The target is the pyrroloquinoline quinone biosynthesis peptide chaperone PqqD from Alphaproteobacteria.

Target sequence: MNLTPASIPRLARHVRFRFDTARNCHVLLAPERVVMPDPIAVAILEACDGTTDITTIADRLAARYQAPIEAVLADCLEMLDDLATKGMIAS

Starting nanobody, numbered sequentially along its chain: EVQLLESGGGLVQAGDSLRLSCAASGRTSSIRSMGWFRQAPGKEREFVAAIFLITGTTYYADSVKGRFTISRDNAKNTVYLQMNSLKPEDTAIYYCAANASWDRLYTSDESDFAYWGQGTQVTVSS

A model of the two together, with the target as the first chain:
Amino acid sequence: MNLTPASIPRLARHVRFRFDTARNCHVLLAPERVVMPDPIAVAILEACDGTTDITTIADRLAARYQAPIEAVLADCLEMLDDLATKGMIAS
Amino acid sequence: EVQLLESGGGLVQAGDSLRLSCAASGRTSSIRSMGWFRQAPGKEREFVAAIFLITGTTYYADSVKGRFTISRDNAKNTVYLQMNSLKPEDTAIYYCAANASWDRLYTSDESDFAYWGQGTQVTVSS
């Protein structure tokens, strides 16, 4: 576990996040991998602007989806920590 | 681990409706999506429908769009498949499945689902 709720995530310089028209879905691109994030992962990545901490991201998404904050925060931390371990997210 | 238990299967006439239920137990907080696959005798298992639990996003196989509706009750850790206008070709064993990985968008590939129920039989007579 490398990230905390106070961490402020952003995509690493070599990573691109975009909508892929051929696949009709969002993709996360790095030199050696392509990832297709699920709907909540897309929403989390859209919020990773380098100025918003994980707690605030989770609060916004919990309100948006009328979901329990603890569930959304757990999803944020699990996903973003995995990406940080892979060098795809910086904080 | 996660256990999935299906219910609601049975024998019905063409044109009838059925509602399937899938209750999840165990480490349910790790589940990101749940869905249904079906397998008719002599055929490969095929995707039916899936729902992402936080966003409510749904996906359907073309063969069931407009007739089947997937829904969720997160408080009960349960998903439902409402099957309307049933046809004999809907006859199959219906399996509940669940995915815990954030990087598996979808859904139609059974290899993306880590947890499976034992299945429930739906038989639609003509």

Every structure and binding outcome here comes from computation rather than measurement.

In the first round, it seems that T57D/N99L, placed in the starting design, is favorable to predicted binding. Binder position 57, in CDR2, rests against target P39 as either threonine or aspartate, while position 99, in CDR3, makes no lasting contact with the target in either form. Binder L105 also gains a contact with P39. These small changes do not explain the gain, and neither mutation can be credited alone. Both are carried forward as the running best.

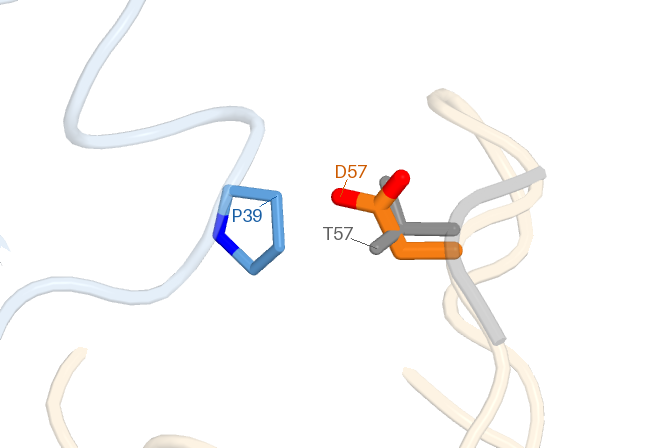
T57D beside target P39, with the old side chain in gray, the new one in orange and the target in blue. Dashes in these pictures mark polar contacts in a single prediction; the text counts only contacts that most of the models share.

For predicted binding to the target, R32L is strongly detrimental. In the running best, R32 of CDR1 forms salt bridges with target D38 and D75. With leucine there, the binder cannot be placed reliably on the target. A likely reason is that these acidic residues need a positive partner, which a hydrocarbon side chain cannot supply. R32 stays.

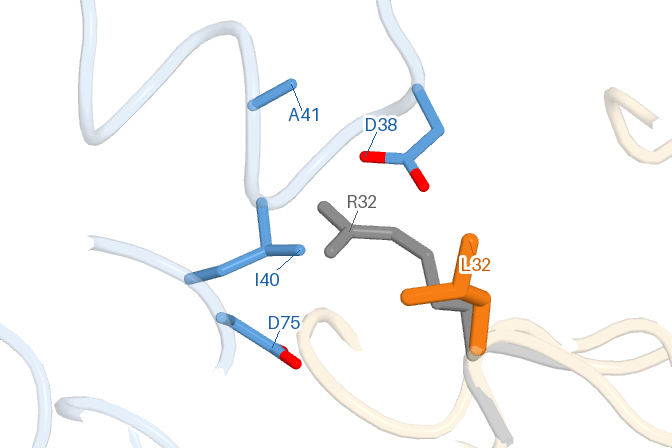
R32L laid onto the earlier design's pose, near target D38, I40, A41 and D75.

Round three, L105G, is a computed improvement on the running best. The CDR3 leucine lies against target C25, M36, D38 and P39. Glycine gives up that packing and forms a backbone-to-backbone hydrogen bond with M36. Nearby, binder Y106 comes to touch target P39, and binder D103 leaves target V35. Removing the side chain plausibly gives the loop the room and flexibility to pair with the target's main chain. G105 is kept.

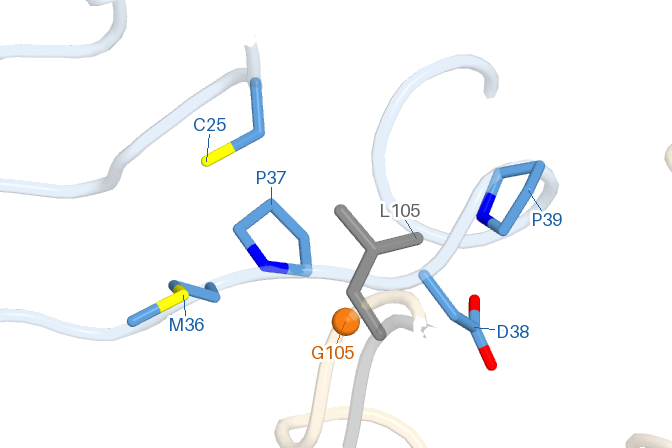
L105G with target C25 and M36 through P39.

When introduced into this binder, R32I is predicted to impair binding severely. The arginine that pairs with target D38 and D75 is gone, and no dependable bound arrangement emerges. Isoleucine and leucine branch differently but fare alike, suggesting that the problem is lost charge or reach. The mutation is dropped.

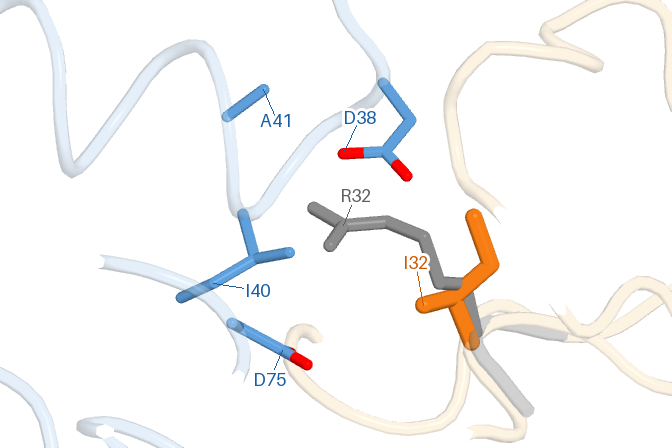
R32I superimposed on the earlier design's pose, near target D38, I40, A41 and D75.

The modelled interaction between the target and the F52I/Y106N variant suffers greatly. In CDR2, F52 covers target D38 and P39, whereas isoleucine touches P39 and I40. In CDR3, asparagine loses the tyrosine's contact with P39. Binder T55 and D57 also come away from that proline, and target I40 loses T55 while gaining binder R32. Aromatic rings stack well on proline, so removing both may loosen the whole patch, though their separate roles are unresolved. Neither mutation is kept.

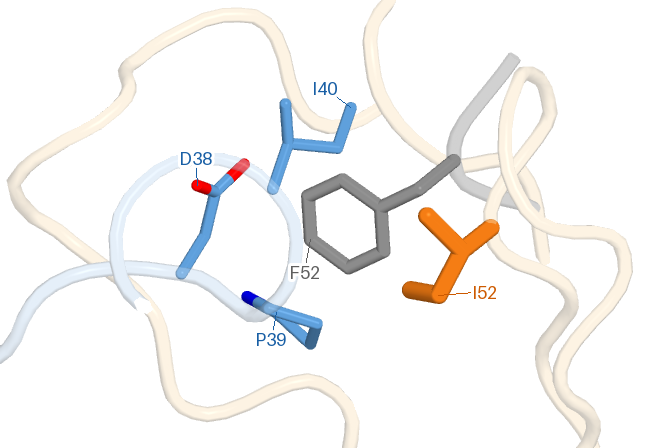
F52I with target D38, P39 and I40.

It seems that W102D, placed in the running best, is highly unfavorable to predicted binding. W102 of CDR3 sits among target V35, P37, M79 and L83, hydrogen bonds to D82, and pairs its backbone with that of D38. The aspartate variant has no reliable pose. A short, negative side chain probably leaves this largely nonpolar pocket unfilled while bringing like charge near the target's acids. W102 remains.

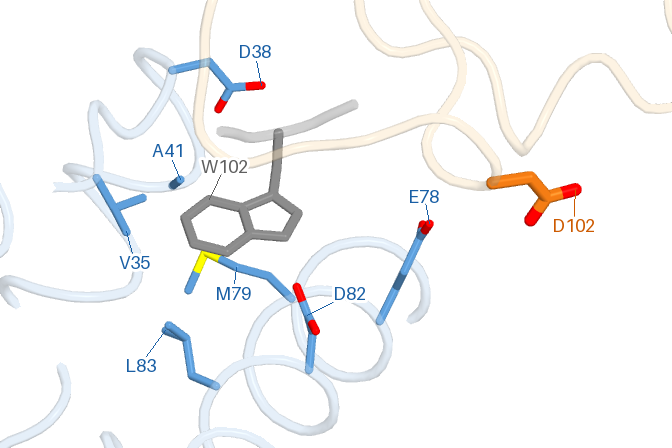
W102D laid onto the earlier design's pose, among target V35, D38, M79, D82 and L83.

For binding to the target, W102F/D103L is predicted to be very detrimental. Phenylalanine offers the pocket a smaller ring with no hydrogen bond donor. Leucine removes a CDR3 charge that lies close to target D82, which might be expected to relieve repulsion. Even so, the variant cannot be positioned with confidence. This round cannot apportion the loss, and both mutations are discarded.

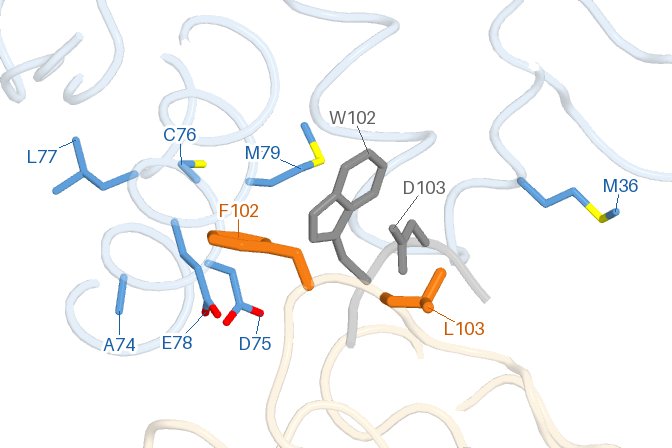
W102F/D103L overlaid on the earlier design's pose, with target M36 and A74 through M79.

Round eight, W102Y, brings essentially no predicted change from the running best. Tyrosine keeps the backbone hydrogen bond to target D38, the hydrogen bond to D82 and the contacts with M79 and L83. It trades packing against V35 and P37 for packing against A41 and D82. A large aromatic ring bearing a polar group apparently can stand in for tryptophan. With nothing gained, the binder retains W102.

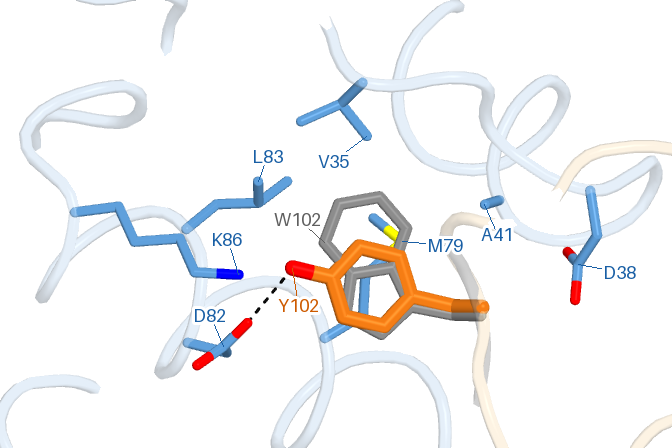
W102Y among target V35, D38, A41, M79, D82 and L83.

When introduced into this binder, R32K improves computed binding. Arginine bridges target D38 and D75, whereas lysine bridges D75 and E78, which lie about a turn apart on a helix. Set beside the leucine and isoleucine results, this suggests that position 32 needs positive charge and that lysine presents it to better advantage. Binder W102 loses its hydrogen bond to target D82, so that bond appears dispensable. K32 joins the running best.

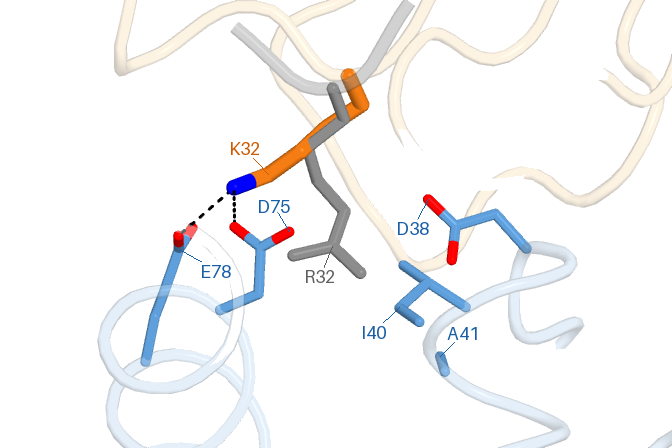
R32K with target D38, D75 and E78.

The predicted interaction between the target and the I54F variant suffers. I54 of CDR2 nestles against target I40, Y65 and A67. Phenylalanine keeps these neighbors and adds V72, so the contacts alone do not account for the decline. The rigid ring may fit this hydrophobic surface less comfortably than a compact branched chain. I54 is retained.

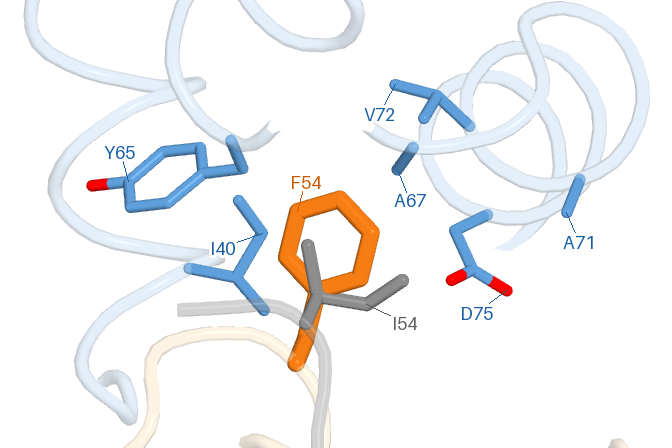
I54F with target I40, Y65, A67 and V72.

It seems that D57F, placed in the running best, is inconsequential for predicted binding. Aspartate and phenylalanine both lean on target P39. That such different side chains perform alike suggests this contact depends little on charge or size. The binder keeps D57.

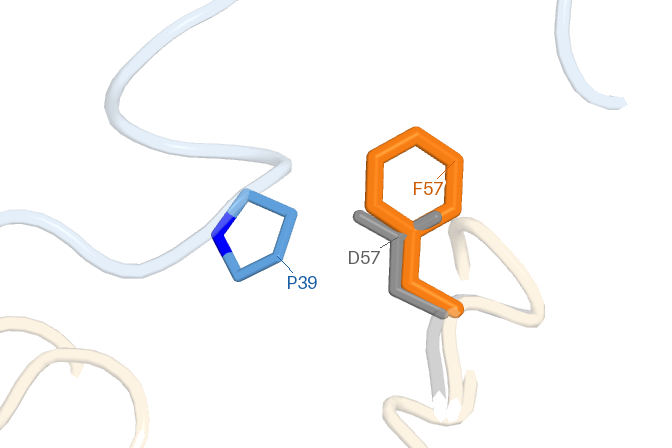
D57F beside target P39.

For modelled binding, W102F/R104M is strongly detrimental. In the running best, W102 contacts target V35, P37, A41, M79, D82 and L83, and the backbone of binder R104 hydrogen bonds to that of target M36. The variant yields no trustworthy complex. Methionine could in principle make the same backbone bond, so suspicion falls on W102F, shared with round seven, but neither round isolates it. The pair is set aside.

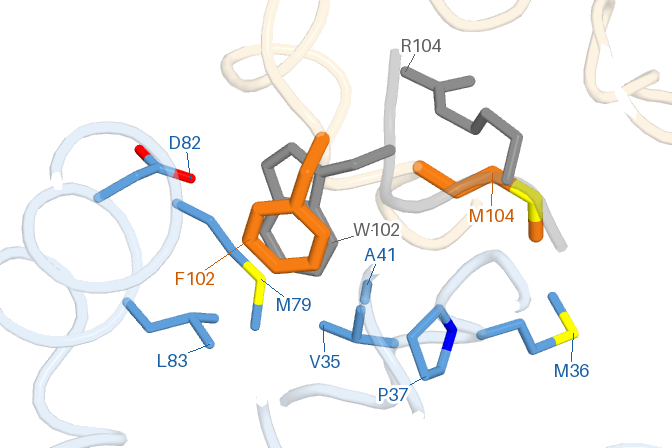
W102F/R104M with target V35, M36, P37, M79, D82 and L83.

Round thirteen, W102K, is a large predicted regression from the running best. Lysine might seem suited to nearby target E78 and D82, yet the binder no longer finds a convincing pose. A slender, charged chain presumably cannot replace the broad ring against target V35, M79 and L83. Charges of both signs have now fared badly here, and W102 stays.

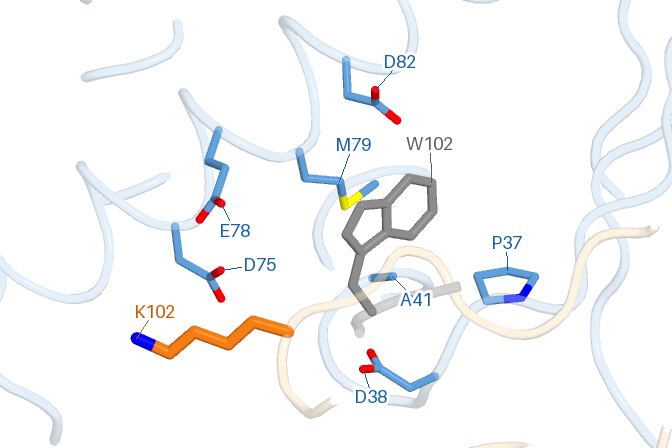
W102K with target P37, D38, E78, M79 and D82.

When introduced into this binder, D57E has no appreciable effect on computed binding. The longer acid still touches target P39, and binder Y106 picks up a contact with target C25 without evident benefit. Position 57 again looks tolerant, and the running best is unchanged.

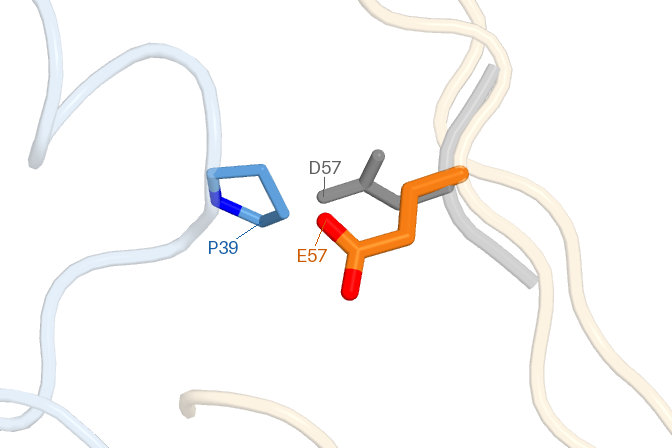
D57E beside target P39.

The modelled interaction between the target and the D57T/G105L variant suffers greatly. Both mutations restore starting residues, one where D57 meets target P39 and the other where G105 pairs with the backbone of target M36. The resulting pose is too uncertain to interpret. Given round three and the tolerance at position 57, the returning leucine is the likelier cause, though it is not tested alone here. The starting design accommodates both residues, so their effect may depend on the binder now carrying K32 and L99. D57 and G105 remain.

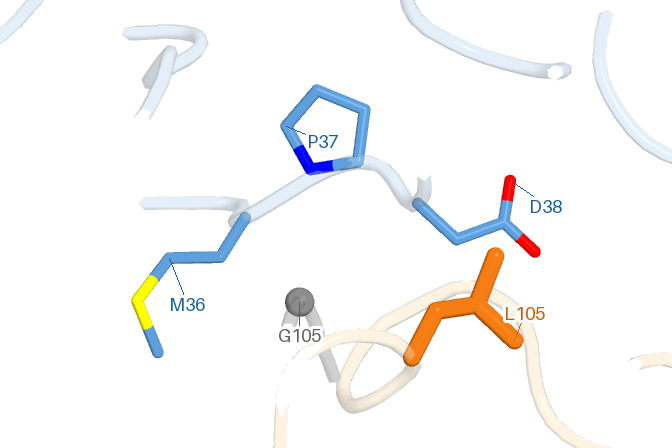
G105L laid onto the earlier design's pose, with target M36, P37 and D38.

It seems that T55W, placed in the running best, is highly unfavorable to predicted binding. T55 of CDR2 fits against target P39, I40 and Y65. Tryptophan leaves P39, extends to I44, L61, V72 and D75, and hydrogen bonds to D75. Its neighbors rearrange as well: binder I54 loses target I40, and binder D57 moves from target P39 to Y65. The bulky ring appears to win its own contacts by displacing the rest of the loop. T55 is kept.

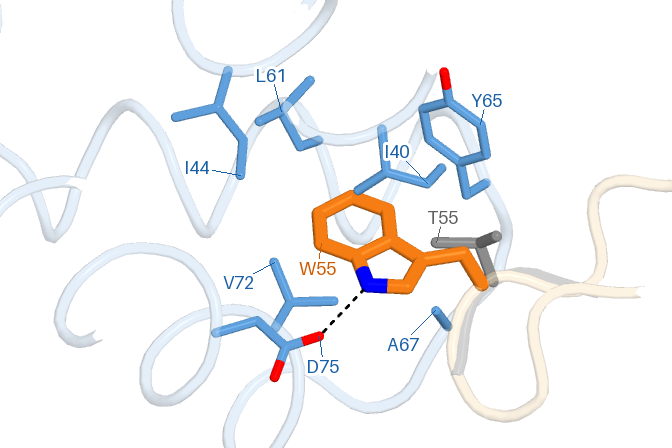
T55W with the old binder laid onto the new pose, among target I40, I44, L61, Y65, V72 and D75.

For binding to the target, D103V is predicted to be severely detrimental. Binder D103 lies near the like charge of target D82, yet replacing it with valine leaves no reliable bound structure. The contacts do not explain this. Aspartate may support a CDR3 conformation that a hydrophobic residue disrupts, which would also fit the result with D103L in round seven. D103 stays.

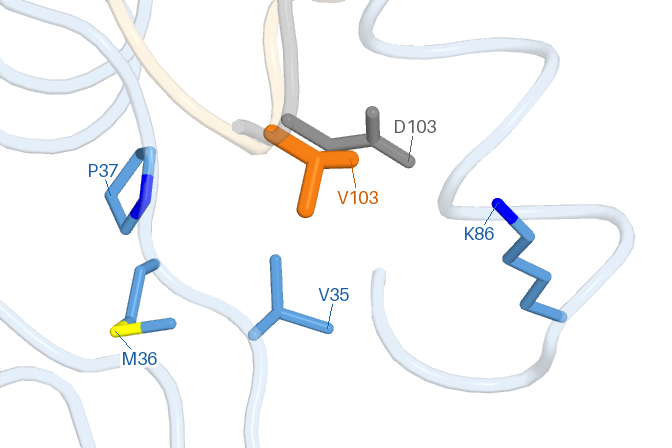
D103V with target V35, M36, P37 and K86.

Round eighteen, W102F alone, is a large computed regression from the running best. Without tryptophan in the pocket around target M79 and L83, the binder's placement becomes uncertain. This mutation is therefore enough to account for round twelve, and perhaps round seven. Tyrosine, tolerated before R32K was introduced, differs only by a hydroxyl, so extra reach or a polar edge near target D82 may matter. A specific hydrogen bond is unlikely to be the whole explanation, since W102 in the running best makes none to D82. Tryptophan is retained.

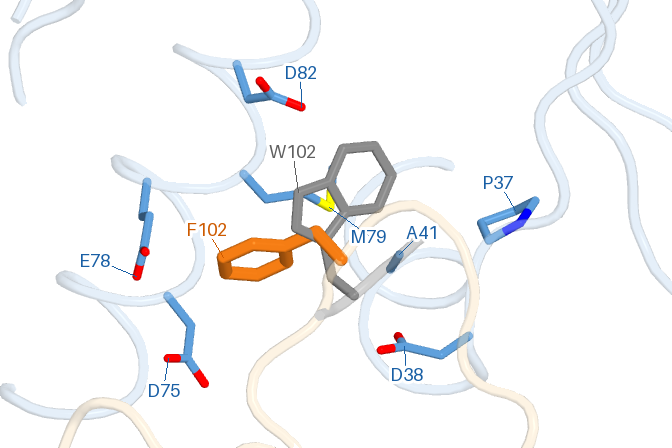
W102F with target P37, D38, A41, M79 and D82.

When introduced into this binder, T55Y is predicted to impair binding sharply. Tyrosine keeps target I40 and Y65, reaches V72 and hydrogen bonds to D75, but gives up P39. As with tryptophan, binder I54 loses target I40 and binder D57 shifts from target P39 to Y65. The repeated pattern suggests that position 55 cannot hold a large ring without moving CDR2. The mutation is not carried forward.

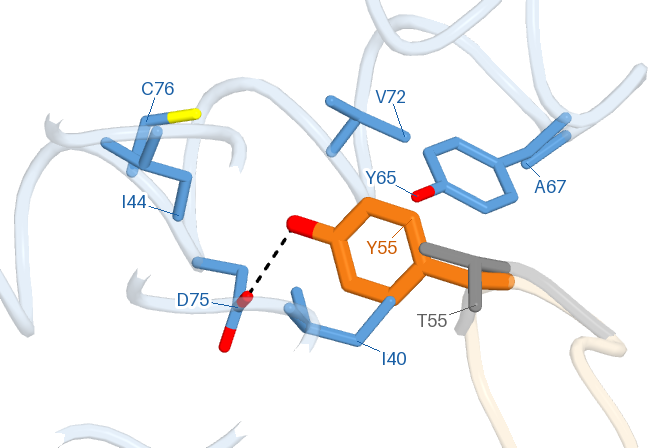
T55Y with the old binder laid onto the new pose, among target I40, Y65, V72 and D75.

The best design overall is the one from round nine, carrying R32K/T57D/N99L/L105G. It is predicted to bind far better than the starting nanobody, and its interface is modelled with confidence.

Final sequence: EVQLLESGGGLVQAGDSLRLSCAASGRTSSIKSMGWFRQAPGKEREFVAAIFLITGDTYYADSVKGRFTISRDNAKNTVYLQMNSLKPEDTAIYYCAALASWDRGYTSDESDFAYWGQGTQVTVSS

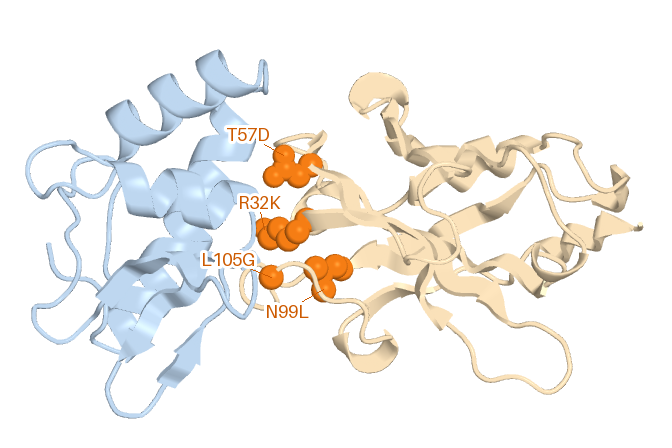
The whole final complex, with the target in pale blue, the binder in pale orange and the side chains that differ from the start as orange spheres.

Against PqqD, the predictions favor a large aromatic residue with a polar group at binder position 102, seated in the pocket around target A41, M79, D82 and L83. Tryptophan serves, and tyrosine matches it in the one background tested, while phenylalanine, aspartate and lysine do poorly. Binder position 32 needs a positive charge facing the target's acidic patch, preferably lysine reaching D75 and E78. In CDR3, the predictions favor glycine at 105, whose backbone joins that of R104 in bonding to target M36, and aspartate at 103 despite its acidic neighbor on the target.

Around target P39, I40 and Y65, the preferred binder has isoleucine at 54 and a small threonine at 55, along with aromatic F52 and Y106, which are tested only together. Position 57 accepts varied side chains, and the separate contribution of L99 is unknown. The changes to avoid, by these predictions, are aliphatic residues at 32 or 103, a bulky side chain at 105, and large rings at 54 or 55, even when those rings touch more of the target.